# Changing a minibinder against a SocA-like Panacea domain protein

The target ends in a phenylalanine, and the starting binder gathers a cluster of side chains around that ring. The protein is an antitoxin SocA-like Panacea domain-containing protein from Ferroplasmaceae, possibly just one domain of it. The binder has three helices and 63 residues.

Target sequence: MGKINGAIYVKYILSRYGPLPQKKLQKLTYLTEFEYVKKHGERLSDLSYKHYYYGPYSEDIPKIEDLDENIMVGERQEGGYIIKESEYINQDEEIDIPKKISNEIDSIIKKYSDKNGKELEVLADKTEPFLEAKNLNDKINLDDFAWYYKTINSEEFLKQIEKIDKDNSKNGVYGKHLIKDNSELEHLF

Starting binder: MSEEEIEEVIDLFIEVFEKKFGPFDERMEKVARRILRRLLKAKYSYEQVVEIIKNFYRFLKNQ

Backbone model:
Amino acid sequence: MGKINGAIYVKYILSRYGPLPQKKLQKLTYLTEFEYVKKHGERLSDLSYKHYYYGPYSEDIPKIEDLDENIMVGERQEGGYIIKESEYINQDEEIDIPKKISNEIDSIIKKYSDKNGKELEVLADKTEPFLEAKNLNDKINLDDFAWYYKTINSEEFLKQIEKIDKDNSKNGVYGKHLIKDNSELEHLF
Amino acid sequence: MSEEEIEEVIDLFIEVFEKKFGPFDERMEKVARRILRRLLKAKYSYEQVVEIIKNFYRFLKNQ
């Protein structure tokens, strides 16, 4: 379960950072949510993402746009290509989003919002959740990654790693040989 | 180690761990594999990796 509804998430991005080409909207929502997952160990929204032809993609976003009368999808030409662009047109609506969450979105999105759709596609294609969803239409499982980041960012895990790193700094480090069967490992447990 | 060799070592870790401590559920196994992959690429001994994964399991059980 995400901190906010996906419709609110999309509406906020369009209202603050729009108008946006639809391809850029797709990548901004994904990249911003994955950074939130890495930092907080929880989902930002309930959007579903999947591996698609040009990287991470949410079918929820077009559906959200179709259902919200305040979201307008238009077309413009750029270099001989037709670009579909989304815009939130109700400047008077106060979006029901917690201030802490909107501040976090704004903080994260700064590193992406000036990039074009192709640059964002390259970045999104390098993310671990996308790489793990190897095949066309595979689900990108951000919930599993949220739990992973919650674990590795926990105080207990970080203290353990810090202690081991200090011990290694003092005593040196060494490489690992390849283990080929479980007898070598069983003695360590 | 190559990526293939790392995955083979992960499989052995999971097998031995489950033999001693019982099976991971599906989500715990995915998280454990991601942690193992990170640690096996890093400059930790197998003893240190075992210690970390055992404490990870205890941490999750106490949640």

All structures and binding effects here are a model's estimates, and none is measured. Each candidate is built on the best design so far, the incumbent, and compared with it. Residues numbered up to 63 belong to the binder, and those above 100 to the target.

## E5D and Y46R

In helix 1, E5 rests against L178. In helix 3, Y46 lies along K176, H177 and I179 and hydrogen-bonds to the H177 backbone. Relative to the incumbent, E5D with Y46R seems to disfavor complex formation in the prediction.

The model cannot place this candidate reliably, so there are no new contacts to read. Trading a well-seated ring for a positive charge near K176 is a plausible cause, but the shorter D5 could also contribute.

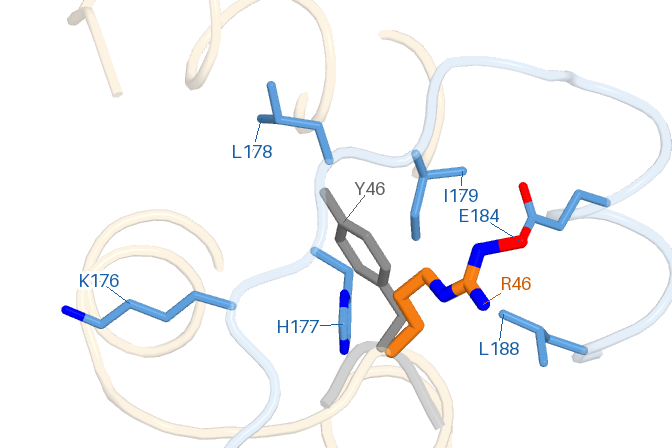
Y46R beside target K176, H177, L178 and I179, with the old side chain gray, the new one orange and target residues blue. Dashes in these pictures mark polar contacts in a single prediction; the discussion ignores those that don't recur across predictions.

## V31Q

V31, in helix 2, touches the aromatic pair W147 and Y148. It would seem that V31Q leaves predicted affinity much higher, and this becomes the incumbent.

Q31 keeps both ring contacts and adds a hydrogen bond to T151. Nearby, R34 gains a salt bridge to D144, and R38 touches I152 in place of I35. Glutamine probably suits the spot because its methylenes can lie against the rings while its amide reaches a polar partner.

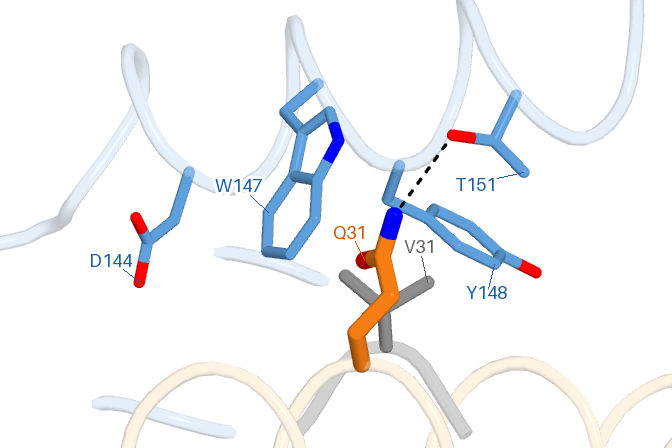
V31Q with target D144, W147, Y148 and T151.

## Q48F

Q48, in helix 3, leans on I164 and hydrogen-bonds to N168. The predicted call on Q48F is that it greatly reduces binding.

F48 touches I164 and D165 but cannot make the N168 bond. The Q31 bond to T151 and the A42 backbone bond to K176 also disappear. A bulky ring beside an aspartate looks like a poor substitute for a paired amide, and it may shift the binder.

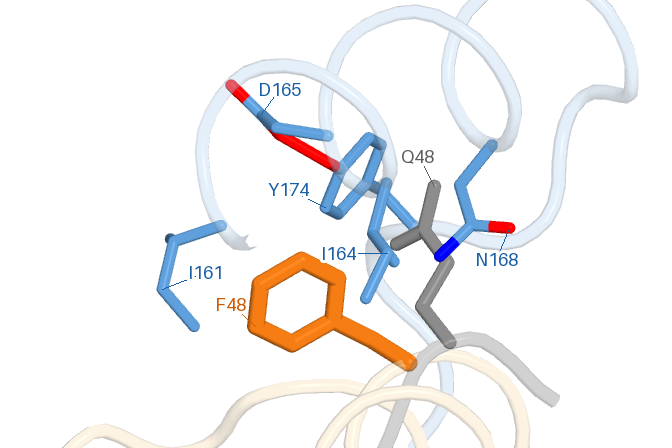
Q48F with target I164, D165 and N168.

## R34H and R38I

Both positions are in helix 2. R34 forms salt bridges with E132 and D144 and lies against F145 and Y148, while R38 touches I152. Next to the incumbent, the double variant is predicted to bind much worse.

H34 still touches E132 and the rings, but without the salt bridges. I38 meets Y148, and Q31 swaps T151 for the D144 backbone. Losing positive charge over an acidic patch is a likely cost, though this candidate cannot divide the blame between its changes.

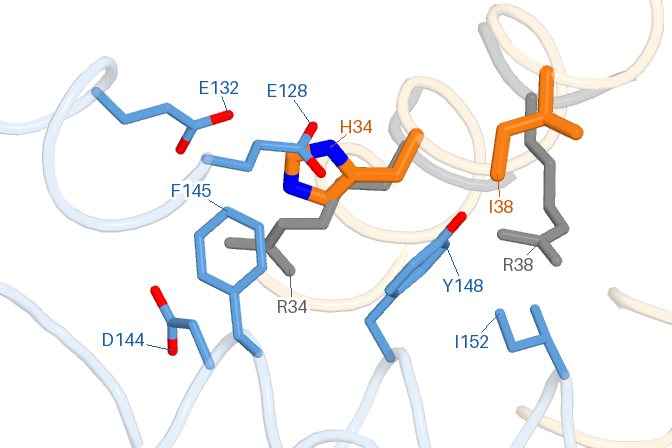
R34H and R38I with target E132, D144, F145, Y148 and I152.

## K20R and R38D

K20, in helix 1, rests on the terminal F189 and hydrogen-bonds to the E186 backbone. R38 contacts I152. Together, K20R and R38D seem to strongly disfavor the modelled complex.

R20 stays on F189 and bonds to its backbone. D38 hydrogen-bonds to Y148 but brings a negative charge close to E128, and the Q31–T151 and R34–D144 links are lost. Repulsion at position 38 is the more obvious suspect, although neither change is tested alone.

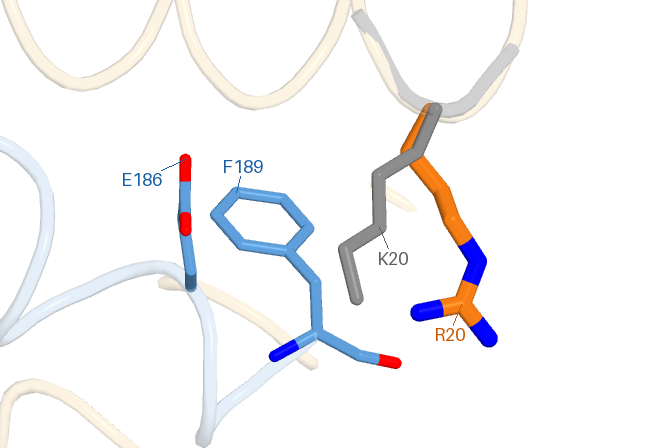
K20R with target E186 and F189.

## E15H

E15, in helix 1, hydrogen-bonds to N182. It would seem that E15H leaves computed affinity lower.

H15 only grazes N182. Histidine can form hydrogen bonds, but its shorter, stiffer side chain apparently cannot reproduce the geometry of the glutamate.

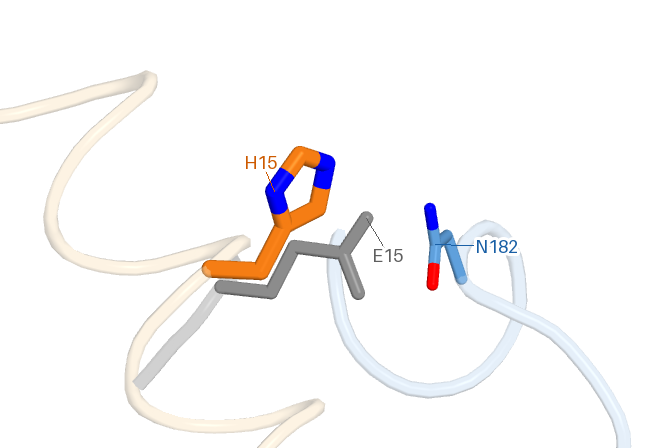
E15H with target N182.

## R34V

This time R34 changes alone, giving up the side chain that bridges E132 and D144 and covers F145 and Y148. The predicted call is that R34V sharply reduces binding.

No dependable placement of the binder emerges. Valine has neither charge nor reach, so this result, like the histidine candidate, fits a position that needs a long cationic side chain.

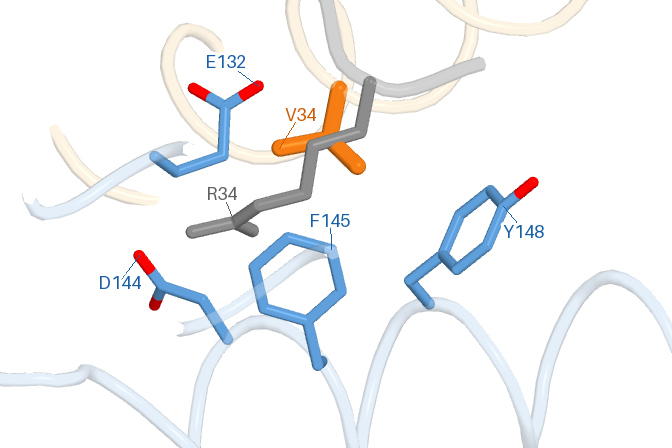
R34V with target E132, D144, F145 and Y148.

## M28A and V50A

M28, in helix 2, touches W147, and V50, in helix 3, sits against L188 and F189. Next to the incumbent, the double alanine variant is predicted to bind better, and both changes carry forward.

A28 makes only faint contact with W147, while A50 keeps both its partners. In helix 1, V9 gains I179, L12 gains N182 and K20 bonds to the F189 backbone, a bond K54 loses. Smaller side chains may let the helices settle closer, and alanine favors helix formation, but neither change can be credited separately.

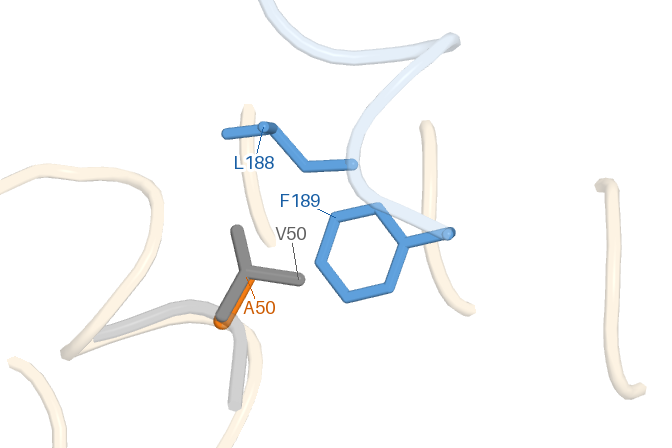
V50A with target L188 and F189.

## Q31T

In the incumbent, Q31 lies against W147 and Y148 and hydrogen-bonds to both T151 and the W147 backbone. Q31T seems to strongly disfavor the predicted complex.

T31 retains the ring contacts but neither hydrogen bond, and R34 loses its bridge to D144. Polarity alone appears insufficient, since threonine is about as short as the original valine and probably cannot reach those partners.

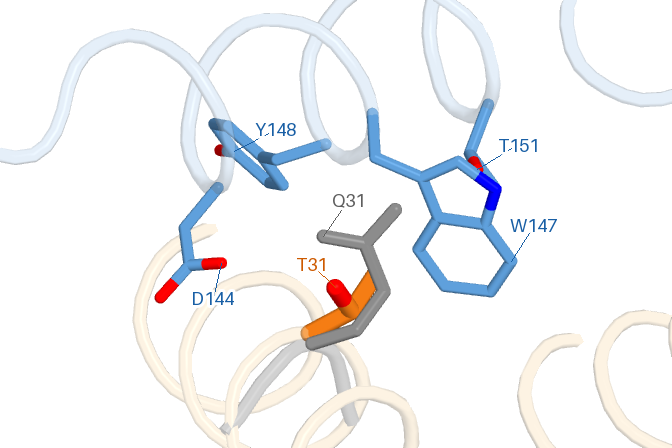
Q31T with target D144, W147, Y148 and T151.

## M1L

M1, at the binder's N-terminus, just brushes K176 and L178. It would seem that M1L leaves predicted affinity about where it was, so the incumbent stays.

L1 sits more fully against both residues. A chain end is often mobile, which may explain why the extra contact counts for so little.

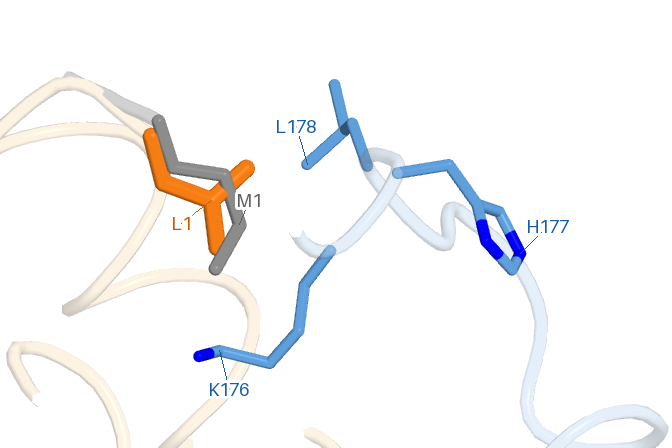
M1L with target K176, H177 and L178.

## R27Y

R27, in helix 2, forms a salt bridge with D144 and lies against W147. The predicted call on R27Y is that it reduces binding.

Y27 touches D144 without the charge pairing and no longer contacts W147. Q31 also leaves Y148 and T151 for the D144 backbone. Arginine presumably fits because it serves an acid and an aromatic ring at once.

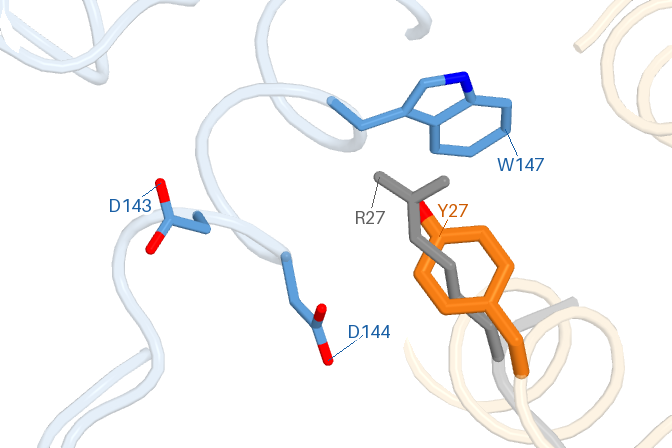
R27Y with target D143, D144 and W147.

## Q31D and L60Y

Q31 holds its hydrogen bonds to T151 and the W147 backbone, and L60, near the end of helix 3, also touches W147. Next to the incumbent, the variant with Q31D and L60Y is expected to bind far worse.

D31 keeps only the Y148 contact and puts a negative charge near D144. Y60 finds no stable partner. Both positions therefore let go of W147, and either change could contribute to the drop.

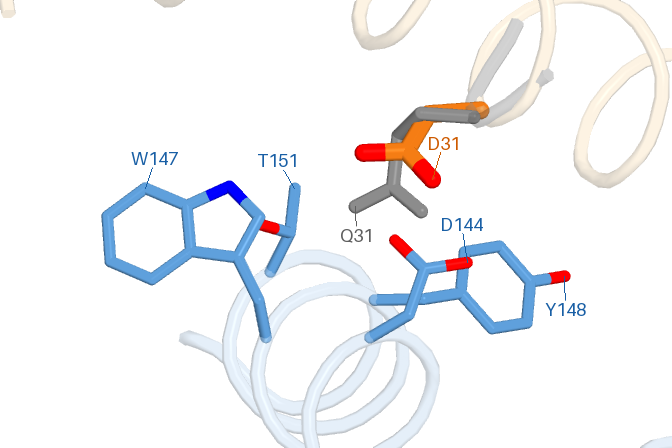
Q31D with target D144, W147, Y148 and T151.

## Q31L

Here Q31, with its ring contacts and hydrogen bonds, gives way to a nonpolar residue of similar size. Relative to the incumbent, Q31L seems to disfavor the computed complex.

L31 touches W147 and Y148 but cannot bond through its side chain. The drop is smaller than with threonine, perhaps because leucine fills the space better. Taken together, the variants suggest that this position rewards both reach and a neutral hydrogen-bonding tip.

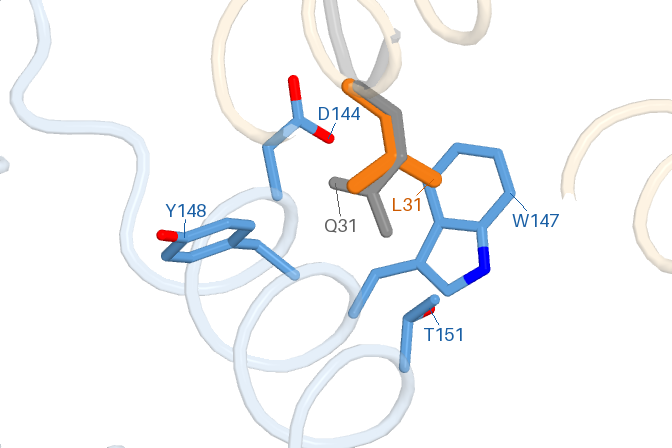
Q31L with target D144, W147, Y148 and T151.

## M1F

M1, still only lightly touching K176 and L178, now becomes an aromatic residue. It would seem that M1F leaves modelled affinity essentially unchanged, and methionine stays.

F1 contacts K176, H177 and L178, while Y46 loses its packing against H177. As with leucine, more contact at the terminus brings no clear return.

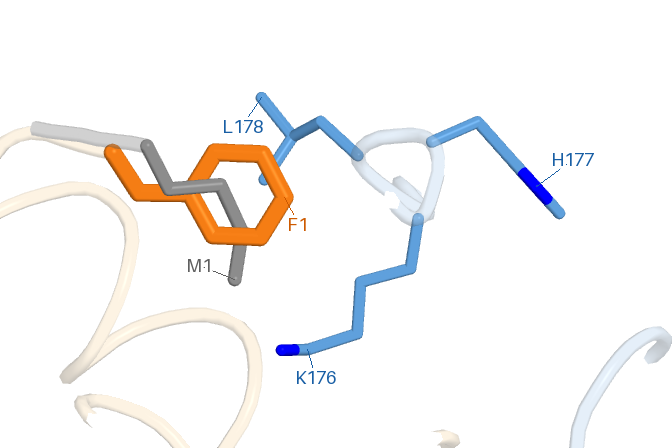
M1F with target K176, H177 and L178.

## F59Q

F59, late in helix 3, makes only glancing contact with E156. The predicted call on F59Q is that it enhances binding, and this becomes the incumbent.

Q59 lies against E156 and hydrogen-bonds to it. An amide is probably a better neighbor for a carboxylate than an underused phenyl ring. The gain comes despite losing the K19–E186 salt bridge and the I53–F189 and F56–T151 contacts.

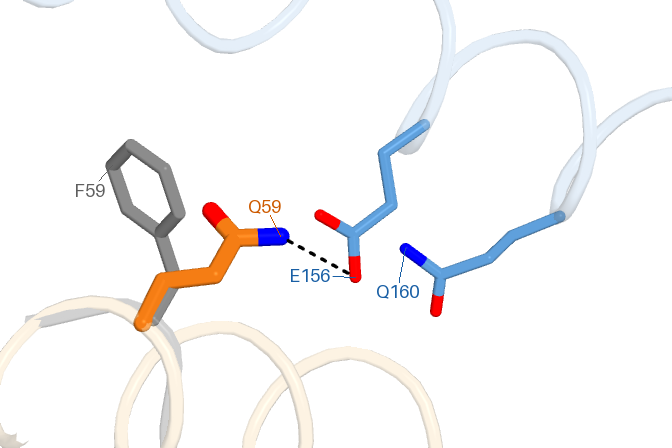
F59Q with target E156 and Q160.

## K30R and R58E

K30, in helix 2, hardly reaches D144, and R58, in helix 3, has no consistent target contact. Next to the incumbent, the variant with K30R and R58E is predicted to bind worse.

R30 forms a salt bridge with D144, while E58 stays clear of the target. Salt bridges also appear at K19 and R37, though F56 loses W147 and Q59 loses its packing against E156. These contacts do not readily explain the decline, and the two changes cannot be separated.

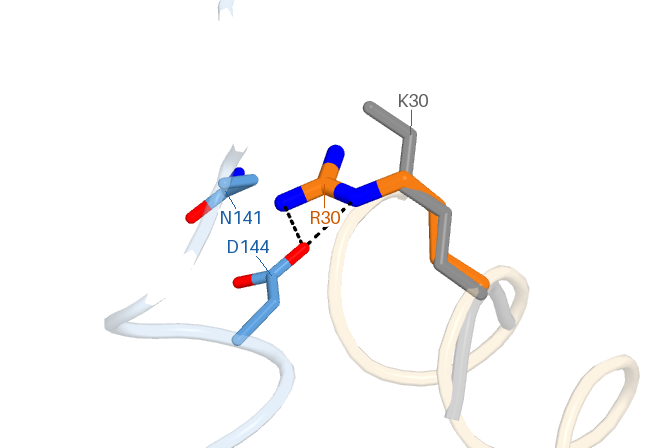
K30R with target N141 and D144.

## The resulting design

The best design carries M28A, V31Q, V50A and F59Q. It is predicted to bind far better than the starting binder, with a confidently modelled interface.

Final binder: MSEEEIEEVIDLFIEVFEKKFGPFDERAEKQARRILRRLLKAKYSYEQVAEIIKNFYRQLKNQ

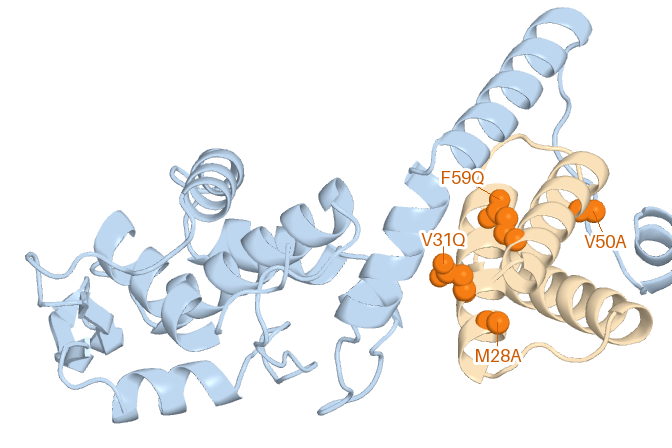
The final complex, with the target pale blue, the binder pale orange and the side chains that differ from the start as orange spheres.

## What this target wants

Around W147 and Y148, the predictions favor long side chains that combine packing with a polar interaction. That means glutamine at binder position 31 to reach T151, and arginines at 27 and 34 for D144 and, in the case of R34, E132. Elsewhere they favor hydrogen-bonding partners: E15 for N182, Q48 for N168 and Q59 for E156.

The target's terminal F189 is held by binder F13, V16, F17 and F21, none of them varied here, with alanine sufficient at 50 when paired with A28. Binder L40, A42, Y44 and Y46 hold the K176–H177 loop through backbone hydrogen bonds.

The predictions argue against short or nonpolar residues at 31 and 34, and against rings in place of R27 or Q48. Acids at 31 or 38 also look unfavorable, though each is tried only alongside another change. Extra contact alone is no guide, since neither hydrophobic swap at position 1 nor the candidate with added salt bridges improves predicted binding.